Q: The target is the ribonuclease P protein component from the Patescibacteria group, or possibly one domain of it: MFAQKNRLTKDKEFENVFKNGRSSYDKIIGLKITKNGLDYSRFGVLVSNKISKKAVARNKIKRRVRAVIEKIGLDLKPGYDCVAITLAPILERTYQDMEKSLVKHFKKLKTLKQ

The starting binder is a nanobody: QVQLQESGGGLVQPGGSLRLSCAASGFDINDAILSWVRQAPGEGREWVSYILLAIGKIYYADSVKGRFTIARDNVKNTLYLLMDSLKSDDTAVYYCAREDLSVIHDTYTFRGFVWGQGTQVTVSS

In silico complex, binder last:
Amino acid sequence: MFAQKNRLTKDKEFENVFKNGRSSYDKIIGLKITKNGLDYSRFGVLVSNKISKKAVARNKIKRRVRAVIEKIGLDLKPGYDCVAITLAPILERTYQDMEKSLVKHFKKLKTLKQ
Amino acid sequence: QVQLQESGGGLVQPGGSLRLSCAASGFDINDAILSWVRQAPGEGREWVSYILLAIGKIYYADSVKGRFTIARDNVKNTLYLLMDSLKSDDTAVYYCAREDLSVIHDTYTFRGFVWGQGTQVTVSS
């Protein structure tokens, strides 16, 4: 349950993550992160138009990935801007597959509380 | 096998224009995360543009906004950097780079990227 303050919405915010961030990818999701200087973390989700030309379908995937991130978010360190980038095979994956992928990425990037 | 080949560099007067090409093989540019990066003599590498064609997002460094644009040719699988209003500060070797999705990337240090050989742009009066 992330508040509006926990969402990346501005192009400059996404640009900063891409310009300065570290990343981890698998076949279905890429995750890029950077420190943001705040006492809370912010999240964005980008969905490839190759997954579907229909905006409704892309928005459904975006909502599912955001829901996974919100579940994981209780275990995340504050102070990071994070962008999840969905890749084409994600249409064939379950919520649990997405969660496993994202937890693995957050762990590899040293963003989980221990 | 993933390869990138840059071309189109040269010597140009201030205010001039160039078109740089990045010919890609072994992957579809529309599925990749690509960058233009430049390195001036004695300087570190500088991001020029960050390109996510699959999402339709293209980001430009503030130093080149309004002067440089990205174009593509899907038949040739080639990314272009259209450079207008060139200044002496634009003198550099320009590289096209792709993130290698099999490893952890660090865009701050440019580790985990596949690079082309670079093309020299010289802006001199």

Where do they meet?

A: The site spans the target's helix around Asp11 to Asn20, the strand from Arg22 to Tyr25, nearby Lys32, Leu46 and Ile85, the loop from Val47 to Lys50, and another helix at Lys108. All three binder CDR loops take part, along with some framework. Numbering is sequential along each chain and follows no antibody scheme. All structures and outcomes here are computed predictions, not measurements.

Q: What comes of the first step, p.Leu101Gln with p.Tyr108Arg in CDR3?

A: The design ranks far better and becomes the parent, the design on which further substitutions are made. Binder Gln101 rests against target Tyr25, as leucine does. Binder Tyr108 only grazes target Lys19 and Asn20, whereas arginine settles against Asn20. A long polar side chain may suit that helix end, but the two substitutions' effects cannot be separated.

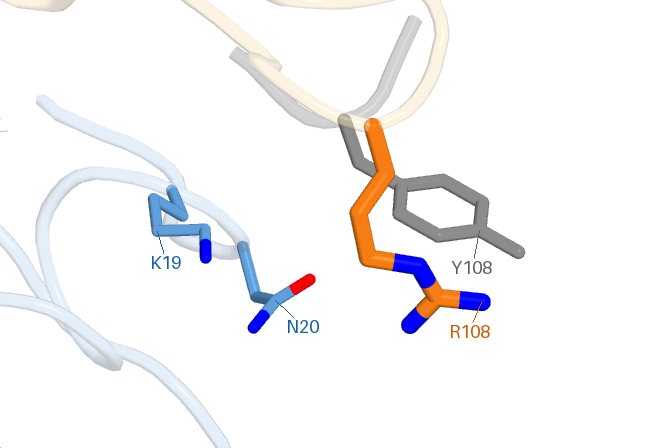
The p.Tyr108Arg substitution near target Lys19 and Asn20, with the old side chain gray, the new one orange and target residues blue. Dashes in these pictures mark polar contacts in a single prediction; the text goes by what most predictions agree on, which may be fewer bonds.

Q: How about p.Tyr50Glu in CDR2 with p.His105Lys in CDR3?

A: That ranks far worse, so the parent stays. In the parent, binder Tyr50 lies against target Phe18 and hydrogen-bonds to Lys32, while binder His105 bonds to target Ser23 and contacts Tyr25. The variant cannot be placed reliably, so its contacts are unknown. Trading rings for charges beside the target's aromatic residues may be costly.

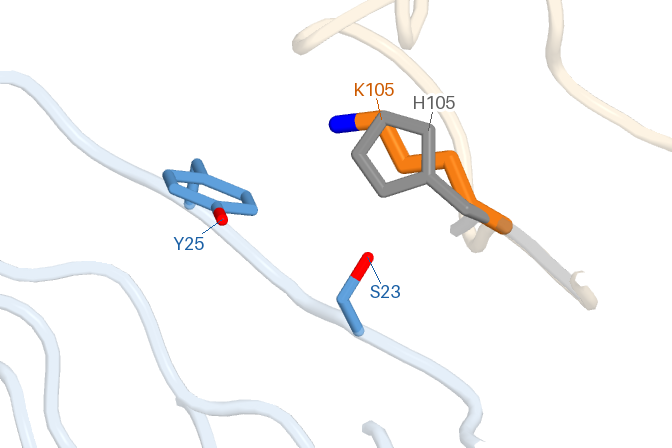
The p.His105Lys substitution with target Ser23 and Tyr25.

Q: And p.Asp31Ser in CDR1 with p.Thr107Ile in CDR3?

A: The predicted effect is negative, and both are dropped. Binder Ser31 loses the salt bridge to target Lys50, though binder Asp28 gains one. Binder Ile107 contacts target Lys19 through Gly21 and keeps the backbone pairing with Gly21, but lacks threonine's hydroxyl bonds to the Phe18 and Gly21 backbone. Either loss could matter.

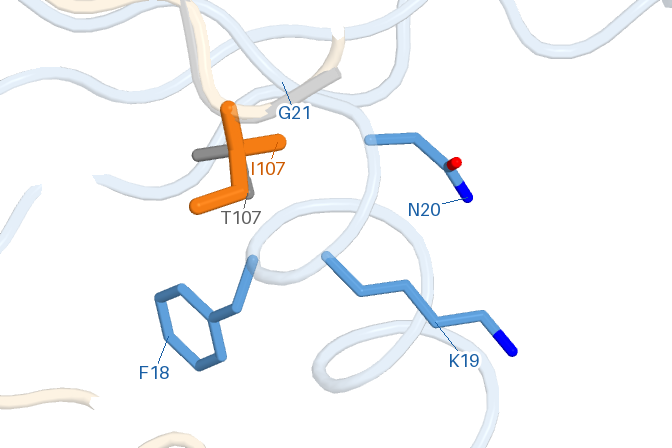
The p.Thr107Ile substitution beside target Phe18 through Gly21.

Q: What does p.Lys57Gly do in CDR2?

A: It ranks lower and is not kept. Binder Lys57 forms a salt bridge with target Asp11, while glycine makes no lasting contact. Losing that charge pair probably outweighs a new backbone hydrogen bond from binder Ala54 to target Ser48.

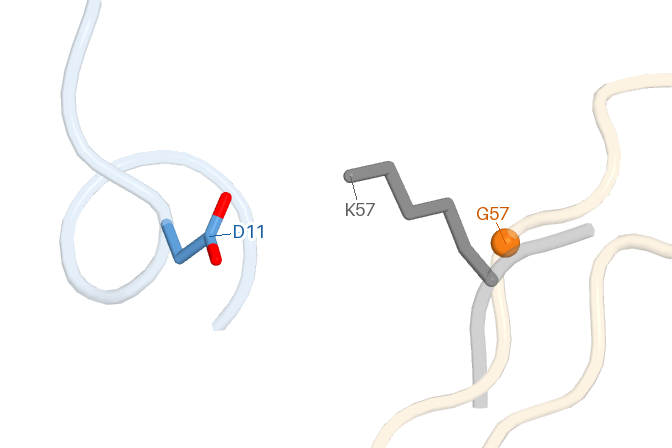
The p.Lys57Gly substitution opposite target Asp11.

Q: What about p.Asp31Glu in CDR1?

A: The ranking hardly moves, and the parent stands. Binder Asp31 pairs with target Lys50, but the longer glutamate finds no stable partner. This particular salt bridge therefore seems dispensable.

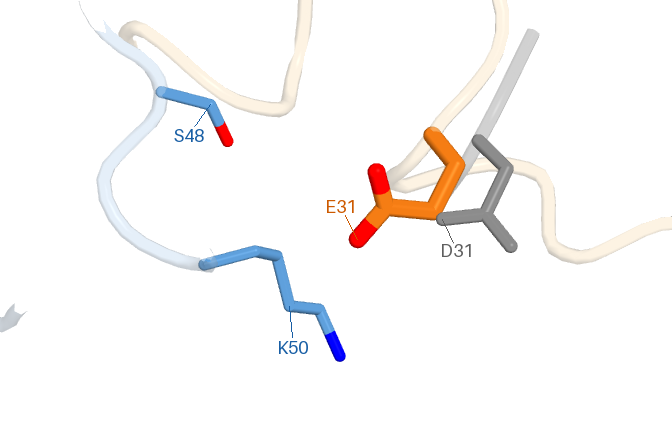
The p.Asp31Glu substitution near target Ser48 and Lys50.

Q: How does p.Ile104Gly fare in CDR3?

A: It ranks far lower and is discarded. Binder Ile104 leans on target Lys108, whereas glycine only skims Ser23 and Lys108. Binder Tyr50 also loses its packing against target Lys32. Glycine removes hydrophobic bulk and frees the backbone, either of which could unsettle the loop.

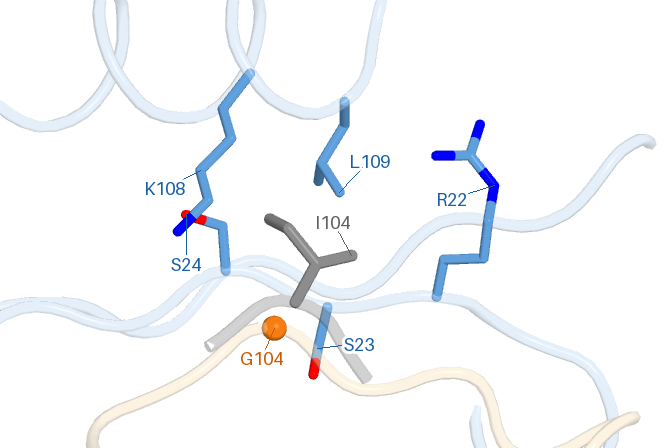
The p.Ile104Gly substitution among target Ser23, Ser24, Lys108 and Leu109.

Q: And p.Ile55Tyr in CDR2?

A: This ranks better and becomes the parent. Binder Ile55 contacts target Leu46. Tyrosine keeps that contact, extends to target Val47, Ser48, Ile85 and Thr86, and hydrogen-bonds to the Thr86 backbone. Binder Ala54 also gains a hydrogen bond to target Asn49. The ring appears to fill space that isoleucine leaves open, with its hydroxyl anchoring the tip.

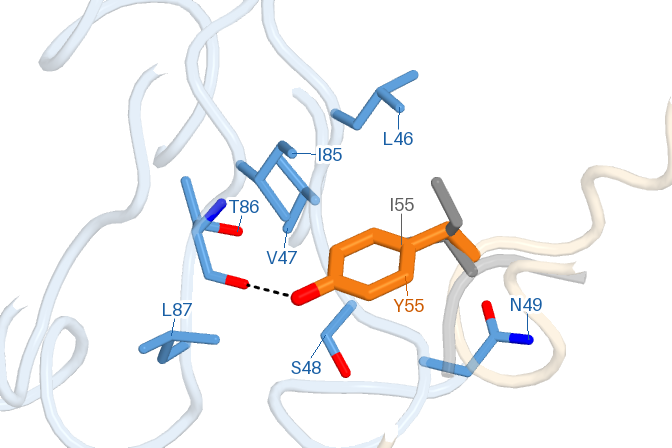
The p.Ile55Tyr substitution with target Leu46 through Asn49 and Ile85 through Leu87.

Q: What follows from p.Leu52Ala with p.Gly56Tyr, both in CDR2?

A: The predicted effect is neutral, and neither is kept. Binder Ala52 gives up most of leucine's contact with target Phe18, and binder Tyr56 merely brushes target Asn49, where glycine has no steady partner. Elsewhere, binder Tyr59 gains a hydrogen bond to target Asp11 while binder Tyr50 loses its bond to target Lys32. Gains and losses may cancel.

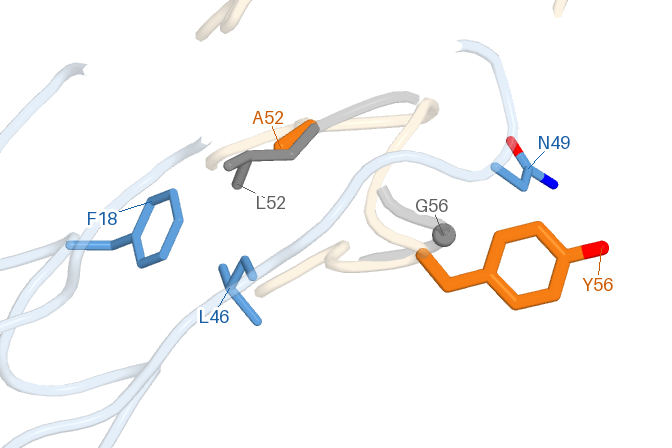
The p.Leu52Ala and p.Gly56Tyr substitutions near target Phe18, Leu46 and Asn49.

Q: What about p.Asn30Asp in CDR1 with p.Tyr59Phe in CDR2?

A: The pair ranks higher and is carried forward. Binder residue 30 has only glancing contact with target Lys50 in either form. Binder Phe59 keeps tyrosine's contacts with target Phe14, Glu15 and Phe18 and adds Asp11. The ring may sit better on the helix without its hydroxyl, or aspartate may attract the lysine from a distance; this step isolates neither.

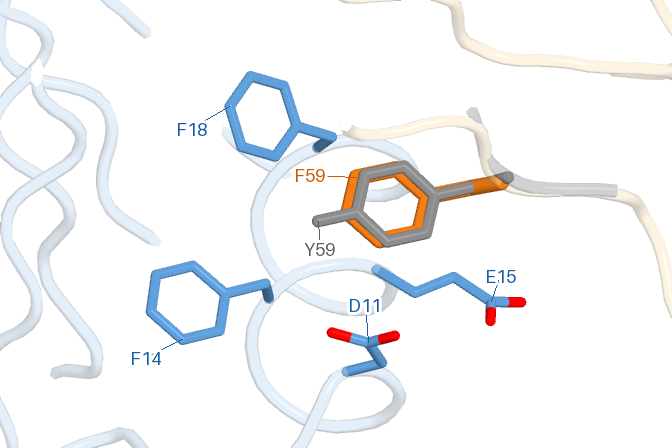
The p.Tyr59Phe substitution against target Asp11, Phe14, Glu15 and Phe18.

Q: How does p.Gln101Gly in CDR3 compare?

A: It ranks worse, so glutamine stays. Binder Gln101 lies against target Tyr25, which glycine scarcely reaches. A side chain covering that ring seems useful, although extra loop flexibility could also contribute.

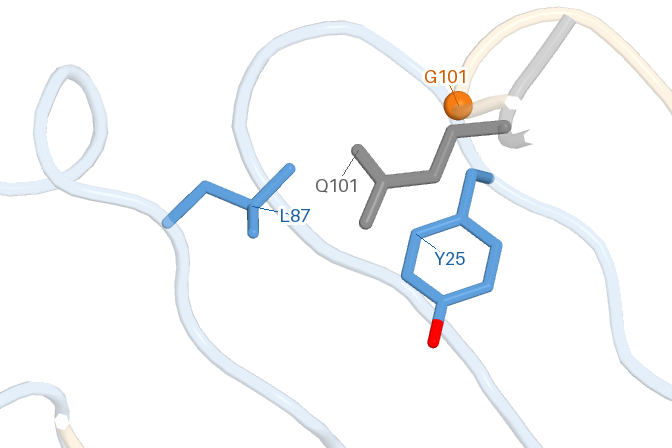
The p.Gln101Gly substitution near target Tyr25 and Leu87.

Q: And p.Phe59Glu in CDR2?

A: The predicted effect is strongly negative, and the parent is retained. The binder loses its ring's contacts with target Asp11, Phe14, Glu15 and Phe18, and puts a negative charge near Glu15. Lost hydrophobic packing and charge repulsion probably act together.

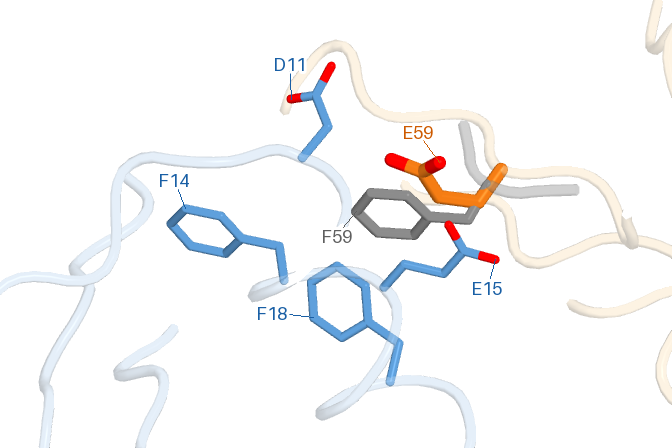
The p.Phe59Glu substitution with target Asp11, Phe14, Glu15 and Phe18.

Q: What does p.Asp106Glu do in CDR3?

A: It ranks level with the parent and is not adopted. Either acid rests against target Arg22, so the extra length seems tolerated, even though binder His105 loses a hydrogen bond to target Ser23.

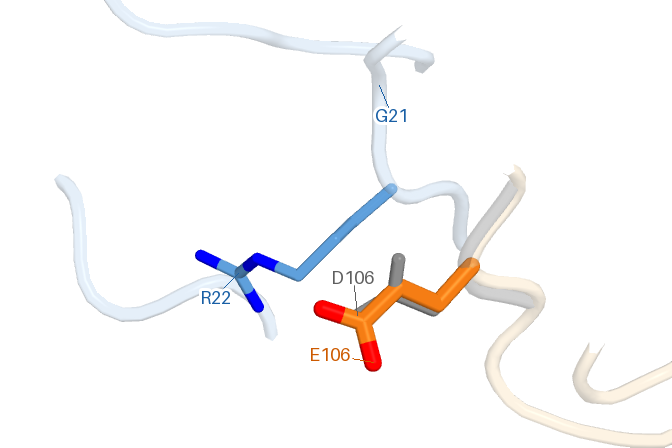
The p.Asp106Glu substitution beside target Gly21 and Arg22.

Q: What about p.Leu52Phe in CDR2 with p.Asp106Tyr in CDR3?

A: Together they rank lower and are set aside. Binder Phe52 keeps target Phe18 and adds Lys32, and binder Tyr106 still meets target Arg22. However, binder Ile33, Phe59 and Ile104 lose contact with target Ile85, Phe14 and Ser24, respectively. The larger rings may displace their neighbours, or removing the acid beside the arginine may hurt.

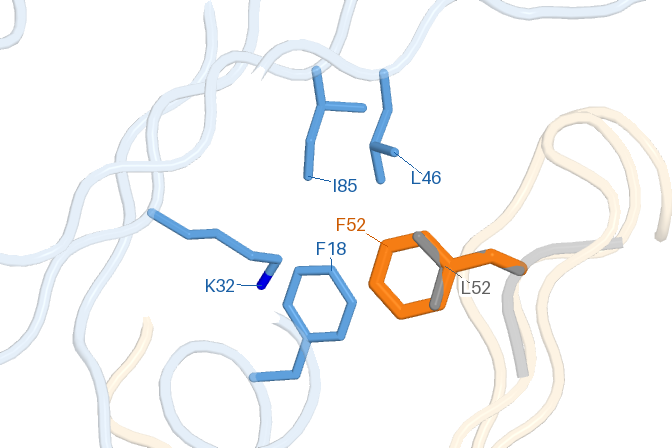
The p.Leu52Phe substitution among target Phe18, Lys32, Leu46 and Ile85.

Q: How does p.Lys57Asp fare in CDR2?

A: It ranks worse, and lysine remains. Binder Lys57 pairs with target Asp11 and lies along Leu46; aspartate loses the salt bridge and hardly reaches Leu46. Since glycine also ranks lower here, the likely common cause is the missing long, positive side chain.

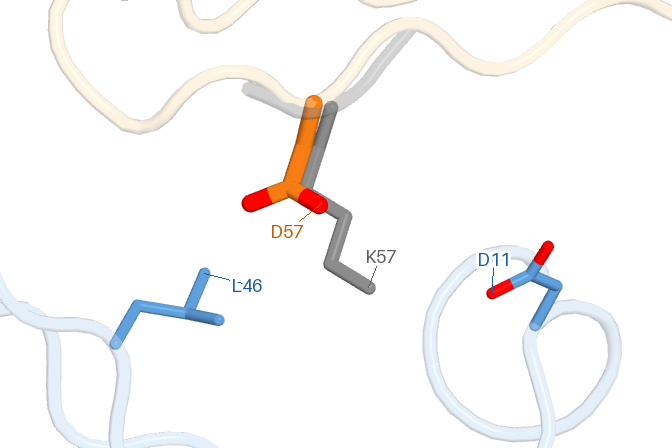
The p.Lys57Asp substitution near target Asp11 and Leu46.

Q: And p.Asp30Asn in CDR1 with p.Ile104Leu in CDR3?

A: The ranking is essentially unchanged, so the parent stays. Binder residue 30 remains at the fringe of target Lys50. In this parent, binder Ile104 contacts target Ser24, Lys108 and Leu109, while leucine keeps only Ser24. Set beside the glycine result, this suggests that hydrophobic bulk matters more than those exact contacts.

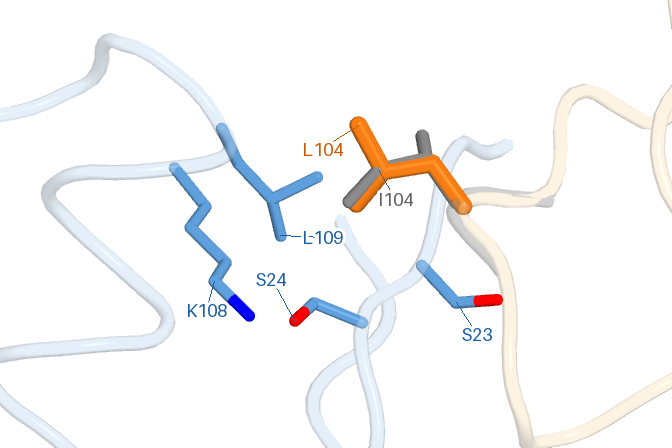
The p.Ile104Leu substitution with target Ser23, Ser24, Lys108 and Leu109.

Q: What does p.Asp31Glu in CDR1 do on the current parent?

A: Its predicted effect is again neutral, and it is not kept. Binder Glu31 touches target Lys50 without aspartate's salt bridge. Binder Asp28 also loses its bridge to that lysine, while binder Asp30 gains one. These acids seem able to stand in for one another.

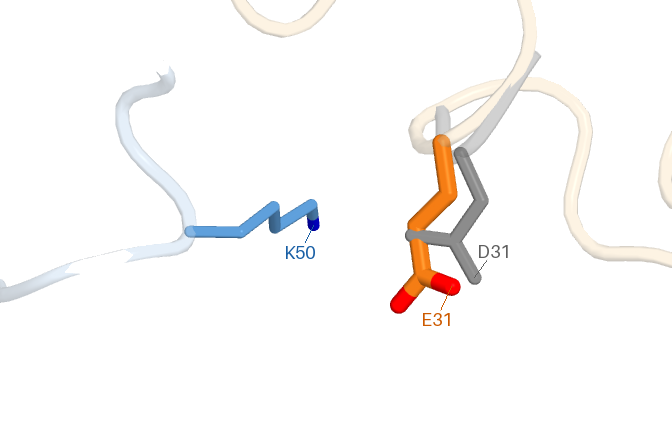
The p.Asp31Glu substitution beside target Lys50.

Q: How about p.Val103Asn in CDR3?

A: That ranks lower and is dropped. Binder Val103 only grazes target Ser23, and asparagine grazes Ser23 and Tyr25, so direct contacts explain little. Neighbouring binder Ile104 loses target Ser24 and Leu109, which hints that valine helps position the loop.

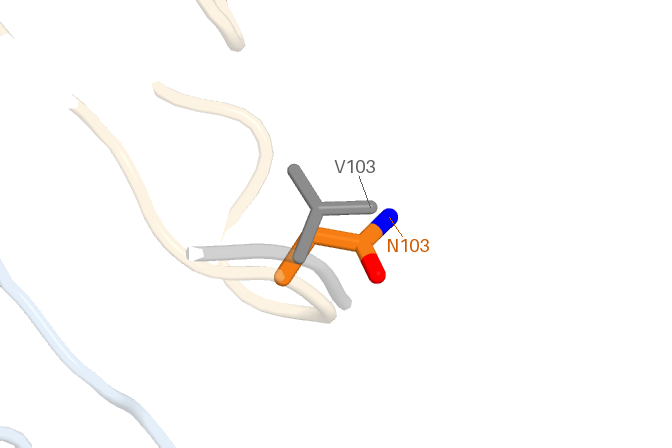
The p.Val103Asn substitution, with no target residue close enough to be drawn.

Q: What comes of p.Tyr55Ser in CDR2 with p.Ile104Asn in CDR3?

A: The design ranks far worse, and neither is kept. Binder Ser55 loses tyrosine's broad packing and its bond to target Thr86, leaving faint contact with Ser48. Binder Asn104 hydrogen-bonds to target Ser24 but gives up isoleucine's packing against Ser24, Lys108 and Leu109. Small polar residues probably cover both patches poorly, though each one's share is unknown.

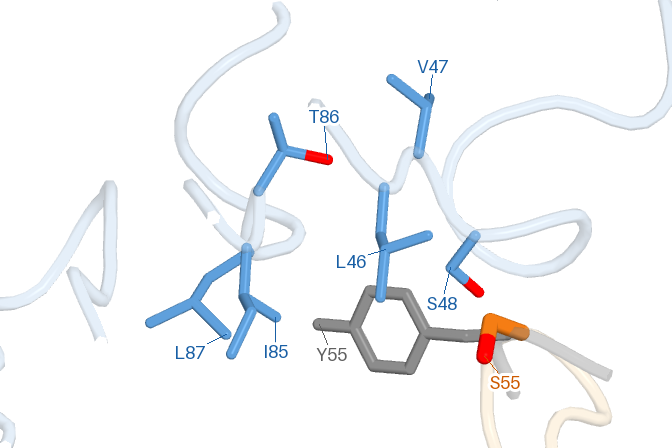
The p.Tyr55Ser substitution with target Leu46 through Ser48 and Ile85 through Leu87.

Q: And p.His105Ile in CDR3?

A: The predicted effect is positive, making this the new parent. Binder Ile105 gives up histidine's side-chain hydrogen bonds to target Ser23 and Lys32, keeps the backbone pairing with Ser23, and nestles against Ser23 and Tyr25. Isoleucine favors an extended backbone and offers a nonpolar surface, which may suit this strand better.

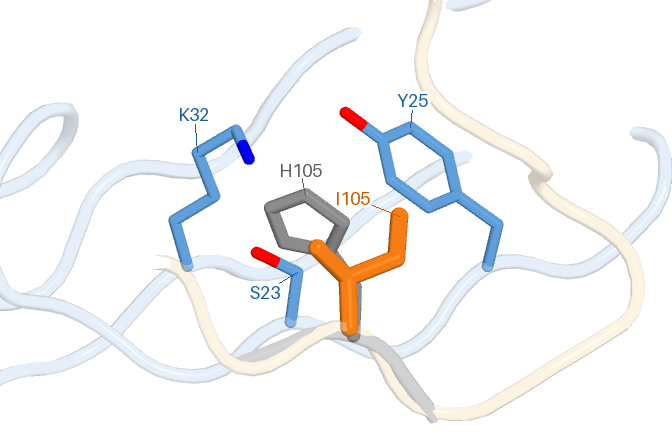
The p.His105Ile substitution near target Ser23, Tyr25 and Lys32.

Q: Which design ranks best overall?

A: The one carrying p.Asn30Asp, p.Ile55Tyr, p.Tyr59Phe, p.Leu101Gln, p.His105Ile and p.Tyr108Arg. It ranks far better than the start, and its interface is predicted with confidence. Its sequence is: QVQLQESGGGLVQPGGSLRLSCAASGFDIDDAILSWVRQAPGEGREWVSYILLAYGKIFYADSVKGRFTIARDNVKNTLYLLMDSLKSDDTAVYYCAREDQSVIIDTRTFRGFVWGQGTQVTVSS

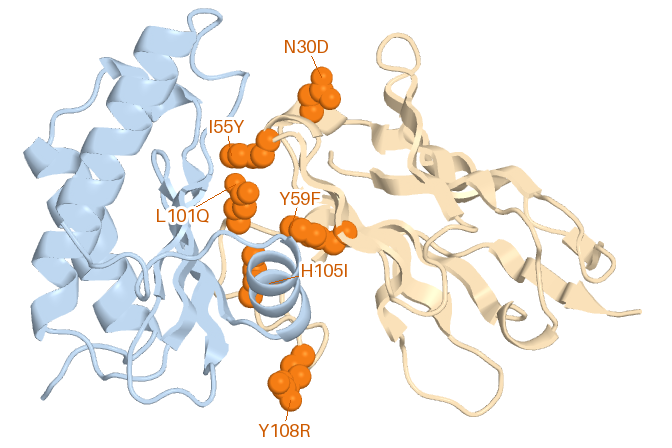
The whole final complex, with the target pale blue, the binder pale orange and side chains that differ from the start as orange spheres.

Q: What does this target want from a binder?

A: In CDR2, the predictions favor tyrosine at 55 reaching between target Leu46 and Thr86, a long positive side chain at 57 facing target Asp11, and an aromatic ring at 59 against target Phe14 and Phe18.

In CDR3, they favor a side chain at 101 that covers target Tyr25, valine at 103, aliphatic bulk at 104 and isoleucine at 105. Binder residues 105 and 107 pair with the backbone of target Ser23 and Gly21. Binder Tyr50, Thr107 and Arg108 also belong to the favored design, though their evidence comes only from paired substitutions. Either acid is tolerated at binder positions 31 and 106.

The predictions disfavor glycine at binder positions 57, 101 and 104, acids at 57 and 59 opposite the target's acidic helix face, and asparagine at 103. Small polar residues at 55 and 104 together, charges at 50 and 105 together, and aromatic rings at 52 and 106 together are also expected to weaken binding.